A binder for this site must pair with acidic side chains and lysines while covering the hydrophobic patches between them, on a surface of strands and loops. The target is a bacterial flagellar FlbD family protein, and the binder is an antibody Fv.

Target: MIKLTKLNNSEIVINDDLIEFVEAIPDTIISFTDGKKIMVKESPDEVIRKVAAFRRLAAGIDPVSDRKQE

Starting antibody: VH: EVQLVESGGDLVKPGGSLKLSCAASGFTDNYAWMSWVRQTPDKRLEWVATISAGGSRTYYPDTVKGRFTISRDNAKNTLYLQMSSLKSEDTAMYYCTREKVEGDEVLTGLFYWGQGTSVTVSS VL: NIMMTQSPSSLAVSAGEKVTMNCKSSQSLTAGLDNENLLAWYQQKPGQSPKLLIYWASNRESGVPDRFTGSGSGTDFTLTISSVQTEDLAVYYCHQSYGSHRQTFGGGTKLEIK

Modelled complex:
């Protein structure tokens, strides 16, 4: 689950496992595997980072500890 | 005030090629997916191609895959369908279609249809 | 592919009568994200392009008379016209857009007005 910002500045929490792909034109459009689409203020890179951060958290990996292990 | 106008339909021989265009006007965004839908002489509707809003993804049914190519130029607000290796079964009215963007949502469905352009494939 | 089956293939009614037509899909059209059903209904009058009436199974598009009602979920969907008008003479199509990339239409229901 990740938090995103809709174009009207309201917050939405989505299941990131349902994301199929992301485009920016120039706003970011997230396309889901079921065919639904939402527009968000986050860039594609910011979406990628939020997904990565959530997956580390869900796996019990502390982001700070992970960086220190490099 | 929004409008889709198809062009490029013609009479062609089997094995021939044709490029259809669709001019979109009055839309204030590029966030909608666009599709080509054809209506055969028996009045059946058949989806033939879809392109994502940014153009990074294209989709086709097996009946046209490898023969048809959908593309879009968002700067010109134009959708294209390049057709090759045309068969008599490709004879149809070809419609340009578009989703609707309302607020911060993309409404799925074919909200906008052009008047169509006629393609006849005959010897 | 998701198969779409419409019934009946045709019907004739008098103006003012209630009409019900059905659409069945071979698999669920319910979106995982928000549980909306990705089904639409289109009207095609003679000599015209198709026109969207209903999106997401039950939402009426702007300008569509309230006598048109879409209902159903999952695999079973219904279009109802509560009091048919003479201008409702058309073929009606259902359409699924689940996954957006393998869209299919029903075979249509032809409505005639006596």
């Amino acid at each position: 689950m990740i938090k995103l910002t809709k174009l009207n500045n309201s917050e939405i929490v989505i299941n990131d496992d349902l994301i199929e792909f992301v485009e920016a034109i120039p706003d970011t459009i997230i396309s889901f595997t079921d065919g639904k689409k939402i527009m968000v203020k986050e860039s594609p890179d910011e979406v990628i980072r939020k997904v990565a951060a959530f997956r580390r958290l869900a796996a019990g990996i502390d982001p700070v500890s992970d960086r220190k292990q490099e | 005030e929004v409008q889709l106008v198809e062009s490029g339909g013609d009479l062609v021989k089997p094995g021939g090629s044709l490029k259809l265009s669709c001019a979109a006007s009055g839309f204030t965004d590029n966030y909608a997916w666009m599709s080509w839908v054809r209506q055969t002489p028996d009045k059946r509707l058949e989806w033939v191609a879809t392109i994502s809003a940014g153009g990074s993804r294209t989709y086709y049914p097996d009946t046209v895959k490898g023969r048809f190519t959908i593309s879009r130029d968002n700067a010109k607000n134009t959708l294209y369908l390049q057709m090759s290796s045309l068969k008599s079964e490709d004879t149809a009215m070809y419609y340009c279609t578009r989703e609707k963007v309302e607020g911060d949502e993309v409404l799925t469905g074919l909200f906008y249809w052009g008047q169509g352009t006629s393609v006849t494939v005959s010897s | 592919n998701i198969m779409m089956t419409q019934s009946p293939s045709s019907l004739a009614v008098s103006a003012g009568e209630k009409v019900t037509m059905n659409c069945k899909s071979s698999q669920s059209l319910t979106a995982g994200l928000d549980n909306e059903n990705l089904l639409a209904w289109y009207q095609q009058k003679p000599g015209q392009s198709p026109k969207l009436l209903i999106y997401w199974a039950s939402n009426r598009e702007s300008g569509v008379p309230d006598r048109f009602t879409g209902s159903g979920s999952g695999t079973d969907f219904t279009l109802t016209i509560s009091s048919v008008q003479t201008e409702d003479l058309a073929v009606y199509y259902c359409h699924q857009s689940y996954g957006s990339h393998r869209q299919t239409f029903g075979g249509g229901t032809k409505l005639e007005i006596k």

All structures and binding effects here are computed; nothing has been measured. Numbering is sequential along each chain. Antibody residues are marked heavy or light, and unmarked residues belong to the target. Each variant is made from the best design so far, the parent, and compared with it.

Problem: Heavy W33 rests against F21 and K37, and light A31 against target D34 and K36. What does heavy W33F/light A31V do?

Solution: The pair is predicted to be tolerated, without gain, so the parent stays. Phenylalanine keeps both partners, suggesting that a smaller ring suffices, while valine retains only target D34.

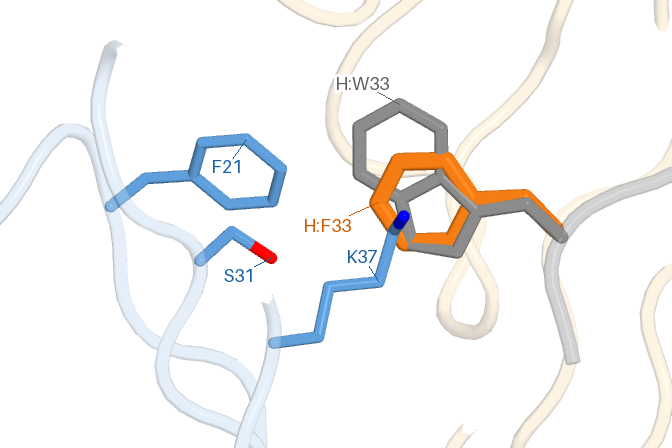
Heavy W33F beside F21 and K37, with the old side chain gray, the new one orange and target residues blue. Here and below, any dashes link polar atoms that lie close in one sampled model; some don't hold up in repeat predictions, and the text doesn't count them.

Problem: Light L33 nestles against I14, F32 and K36, while light S100 hydrogen-bonds to K37 and the G35 backbone. How does light L33F/S100K fare?

Solution: It is predicted to bind worse. Phenylalanine additionally reaches I12 and I38, but lysine trades serine's bonds for a backbone bond to T33. The extra hydrophobic contact may not repay that exchange.

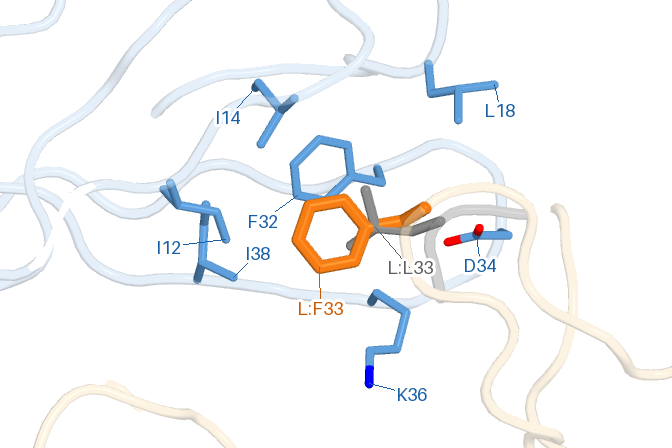
Light L33F among I12, I14, F32 and I38.

Problem: The heavy G54 backbone hydrogen-bonds to E23, and light D34 forms a salt bridge with K36. What follows from heavy G54R/light D34W?

Solution: By the model, binding is far less likely, and no reliable complex emerges. Tryptophan cannot make the salt bridge, and arginine may crowd the loop around E23.

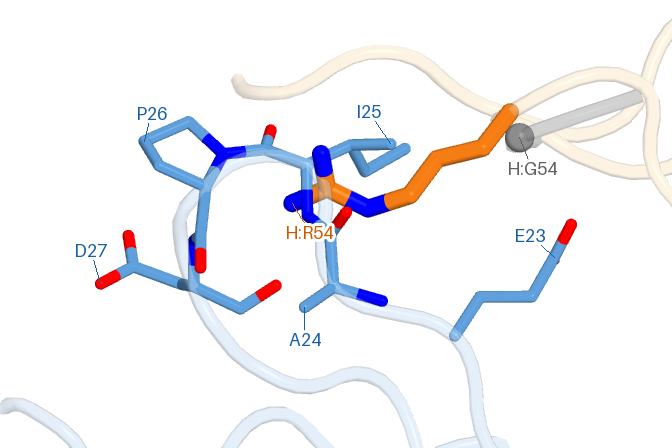
Heavy G54R near E23 and I25, overlaid on the parent's pose.

Problem: Light L33 covers I14, F32 and K36, and light Y98 leans on target D34. What about light L33V/Y98L?

Solution: These substitutions are predicted to be damaging. The new leucine still meets target D34, but valine loses I14, perhaps being too short to span the hydrophobic patch.

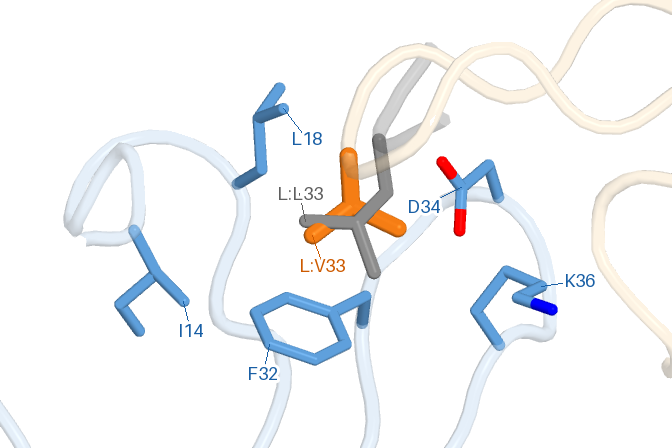
Light L33V with I14, F32 and K36.

Problem: Heavy R57 lies against F21, and light S100 bonds to G35 and K37. How does heavy R57F/light S100Q compare?

Solution: Predicted binding is worse. Phenylalanine contacts F21 and E23, but neighboring backbone bonds to E23 disappear, and glutamine only grazes T33. Lost hydrogen bonds on either chain could be responsible.

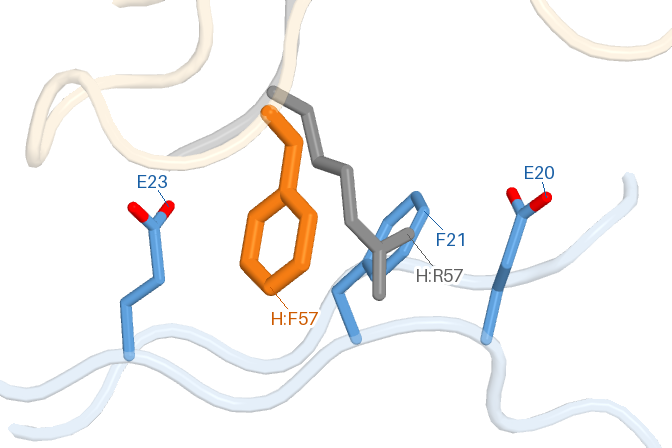
Heavy R57F beside F21 and E23.

Problem: Heavy Y31 hydrogen-bonds to D27 and contacts I25, I29 and M39; light G99 bonds backbone to backbone with target D34. What happens with heavy Y31F/light G99H?

Solution: The variant is predicted to bind far worse and cannot be placed reliably. Phenylalanine lacks the hydroxyl for D27, and histidine may not fit where glycine approaches the target.

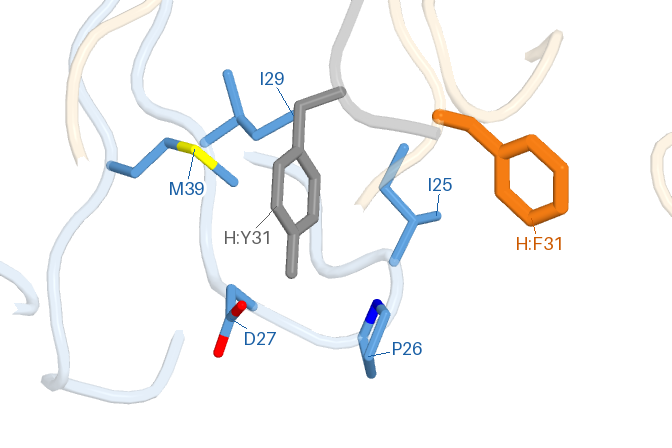
Heavy Y31F near D27, I29 and M39.

Problem: Heavy Y31 bonds to D27, while heavy Y59 only brushes E20 and F21. What is the effect of heavy Y31W/Y59H?

Solution: The model makes binding less likely. Tryptophan preserves the packing but not the D27 bond, a plausible cost, and histidine finds no lasting partner.

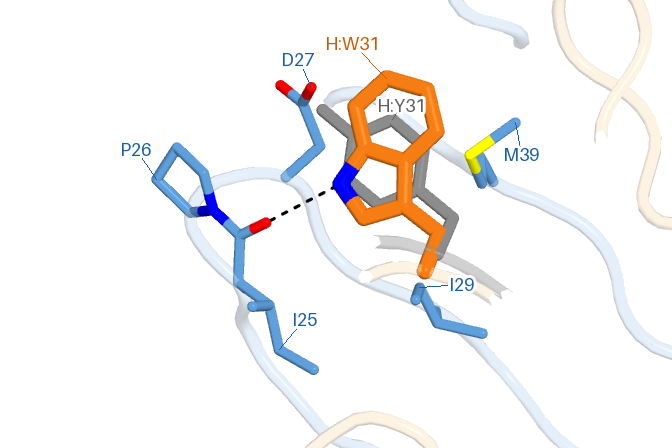
Heavy Y31W with I25, D27 and I29.

Problem: Heavy G55 offers its backbone to E23, and heavy V106 touches K37. What does heavy G55N/V106I do?

Solution: It is predicted to bind better and becomes the parent. Asparagine keeps the backbone bond, while isoleucine extends to M39, possibly burying more hydrophobic surface. Elsewhere, light H101 gains a hydrogen bond to E20, while heavy D104 loses its K6 salt bridge and light S100 its G35 bond. Neither substitution can be credited alone.

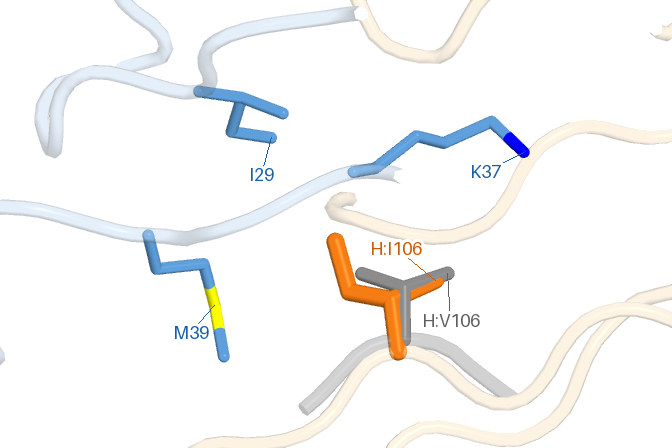
Heavy V106I beside I29, K37 and M39.

Problem: Light L38 contacts K36, and light G99 pairs with the backbone of target D34. How does light L38H/G99Y fare?

Solution: The pair is predicted to be severely damaging, leaving no trustworthy structure. A ring replacing glycine may obstruct backbone pairing, though histidine could also sit poorly beside K36.

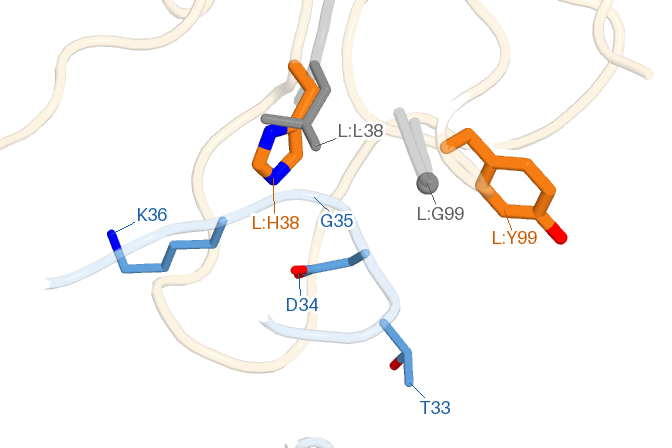
Light L38H/G99Y around target D34, G35 and K36.

Problem: Light L33 sits against I14, F32 and K36, and light H101 hydrogen-bonds to E20. What follows from light L33Y/H101Q?

Solution: Worse binding is predicted. Tyrosine adds I12 and I38, as phenylalanine does, but glutamine scarcely reaches E20. Again, broader packing may not offset a lost bond.

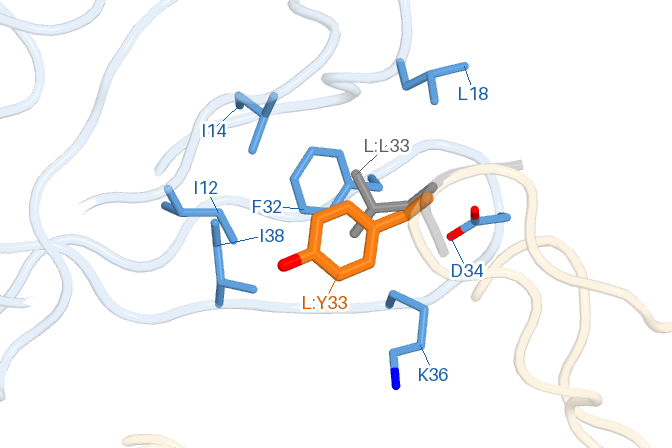
Light L33Y among I12, I14, F32 and I38.

Problem: Heavy W33 covers F21 and K37, and heavy I106 meets K37 and M39. What about heavy W33D/I106D?

Solution: This variant is far less likely to bind, by the model, which finds no dependable arrangement. Although K37 is positive, both aspartates probably face nonpolar surfaces, where burying charge is costly.

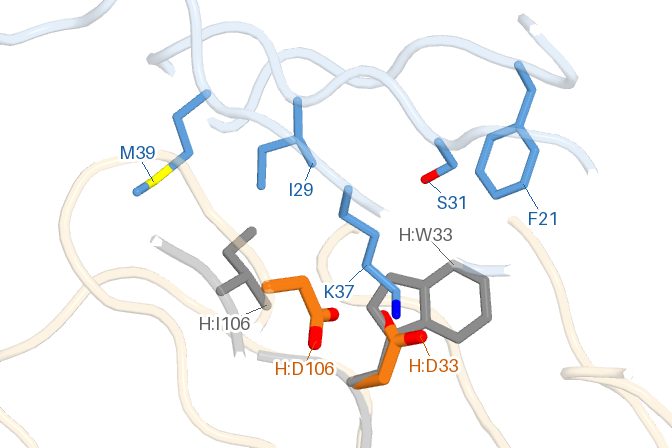
Heavy W33D/I106D near F21, K37 and M39, overlaid on the parent's pose.

Problem: Heavy Y31 bonds to D27 and touches I29 and M39; heavy D104 hydrogen-bonds to N8. How does heavy Y31N/D104N compare?

Solution: The pair is predicted to be advantageous and is carried forward. Heavy N31 keeps the D27 bond and both hydrophobic neighbors, heavy N104 touches N8 without bonding, and heavy V101 now reaches M39. A compact donor may let the loops settle closer, although removing aspartate's charge could matter too.

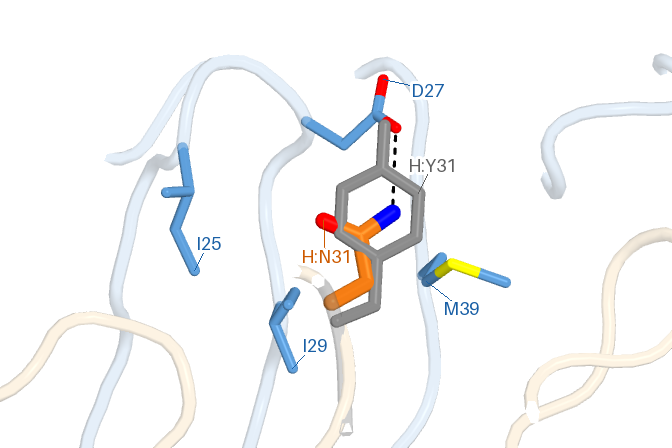
Heavy Y31N beside D27, I29 and M39.

Problem: Heavy N31 bonds to D27, and light G99 to the backbone of target D34. What happens with heavy N31Q/light G99L?

Solution: Binding is predicted to be much worse. Glutamine redirects its bond to the I25 backbone, and leucine makes no stable contact. Every variant replacing this glycine suffers heavily, suggesting that a bulky side chain does not fit.

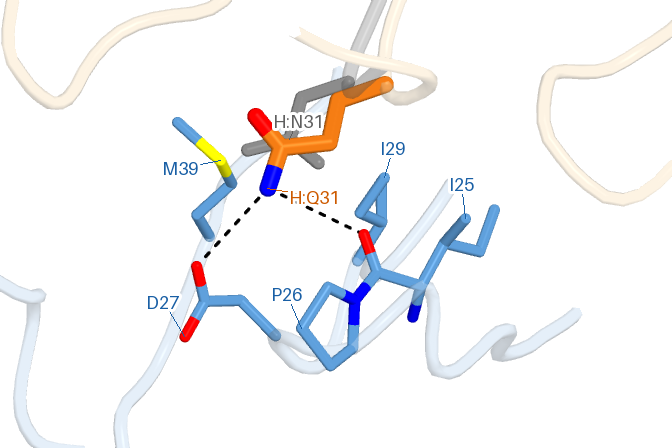
Heavy N31Q with I25, D27 and I29.

Problem: Heavy N31 hydrogen-bonds to D27, and the heavy G54 backbone to E23. What does heavy N31K/G54S do?

Solution: It is predicted to be damaging. Lysine forms a salt bridge with D27 and serine bonds to E23, but heavy S52 and heavy N55 lose their E23 bonds. Disturbing that network may outweigh the gains.

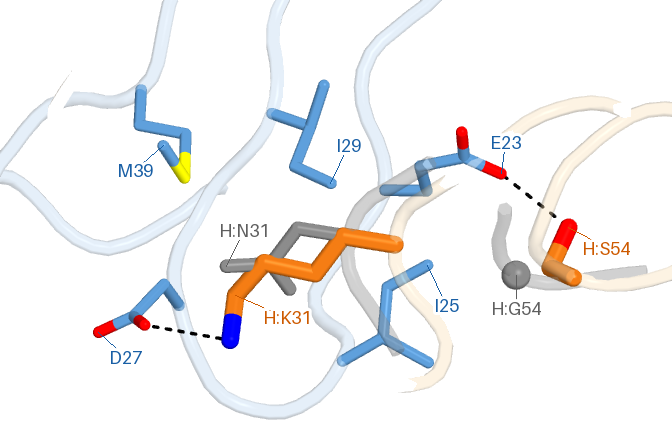
Heavy N31K/G54S near E23 and D27.

Problem: Light A31 touches target D34 and K36, while light S100 now only skims G35. What is the effect of light A31P/S100A?

Solution: The model makes binding much less likely. Proline keeps only target D34, and the new alanine makes little contact. Light G32 and light L33 lose their backbone bonds to target D34, suggesting that rigid proline distorts the loop.

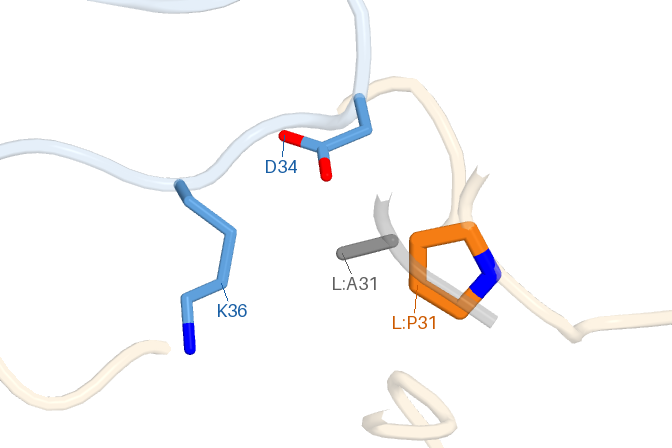
Light A31P beside target D34 and K36.

Problem: Heavy R57 rests on F21, and light H101 bonds to E20. How does heavy R57V/light H101D fare?

Solution: It is predicted to bind worse. Valine retains F21, though heavy N55 loses its E23 bond. Aspartate has no persistent partner, probably because E20 repels it.

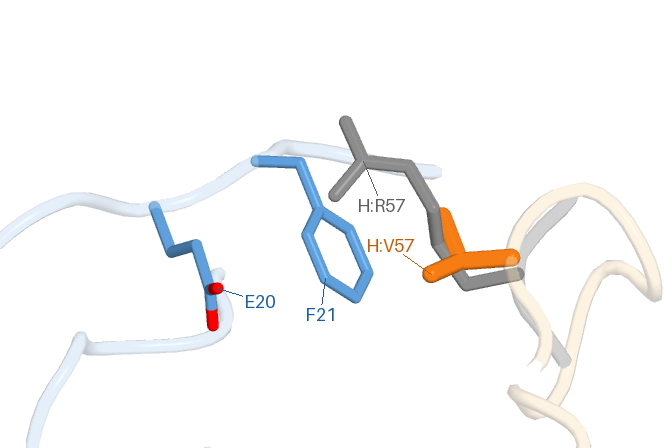
Heavy R57V near E20 and F21.

Problem: Heavy I106 contacts I29, K37 and M39, and light D34 pairs with the charge of K36. What follows from heavy I106Y/light D34E?

Solution: The substitutions are predicted to be damaging. Glutamate forms salt bridges with K6 and K36, but tyrosine loses I29, and light A31 no longer rests on target D34 and K36. The larger side chains may disturb the surrounding fit.

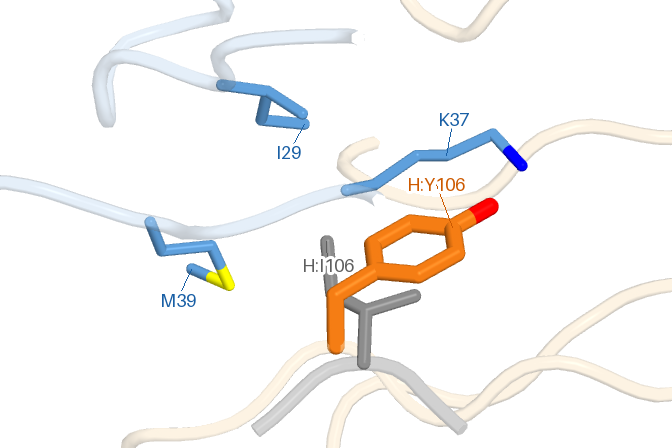
Heavy I106Y with I29, K37 and M39.

The best design carries heavy Y31N/G55N/D104N/V106I and an unchanged light chain. It is predicted to bind far better than the start, with a confidently modelled interface.

Final antibody: VH: EVQLVESGGDLVKPGGSLKLSCAASGFTDNNAWMSWVRQTPDKRLEWVATISAGNSRTYYPDTVKGRFTISRDNAKNTLYLQMSSLKSEDTAMYYCTREKVEGNEILTGLFYWGQGTSVTVSS VL: NIMMTQSPSSLAVSAGEKVTMNCKSSQSLTAGLDNENLLAWYQQKPGQSPKLLIYWASNRESGVPDRFTGSGSGTDFTLTISSVQTEDLAVYYCHQSYGSHRQTFGGGTKLEIK

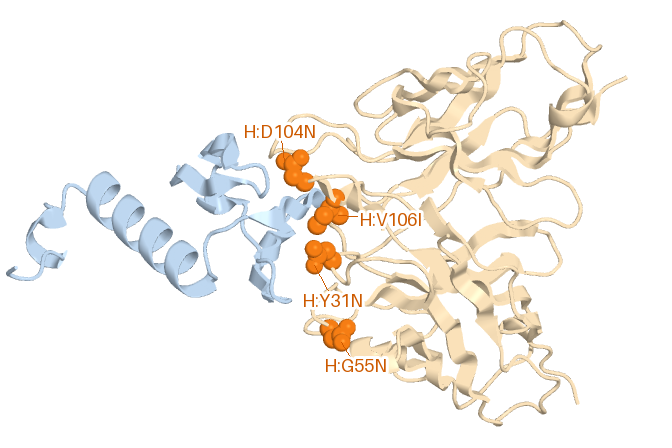
The final complex, with the target pale blue, the antibody pale orange and side chains that differ from the start as orange spheres.

Because substitutions come in pairs, preferences at single positions remain inferences. On the heavy chain, the predictions favor a compact, neutral hydrogen-bond donor at 31 for D27, an aromatic ring at 33 against F21 and K37, and a branched hydrophobic residue at 106 against I29, K37 and M39. Asparagine suits heavy 55 and 104. Heavy 52–56 should keep its bonds to E23, and heavy E99, never varied, supplies a salt bridge to K37.

On the light chain, the predictions favor leucine at 33 for I14 and F32, aspartate at 34 for K36, glycine at 99 for backbone pairing, and histidine at 101 for E20. They argue against proline at light 31, bulk at light 99, acids facing hydrophobic patches or E20, and extra contact bought at the expense of the hydrogen bonds around target E23 and D34.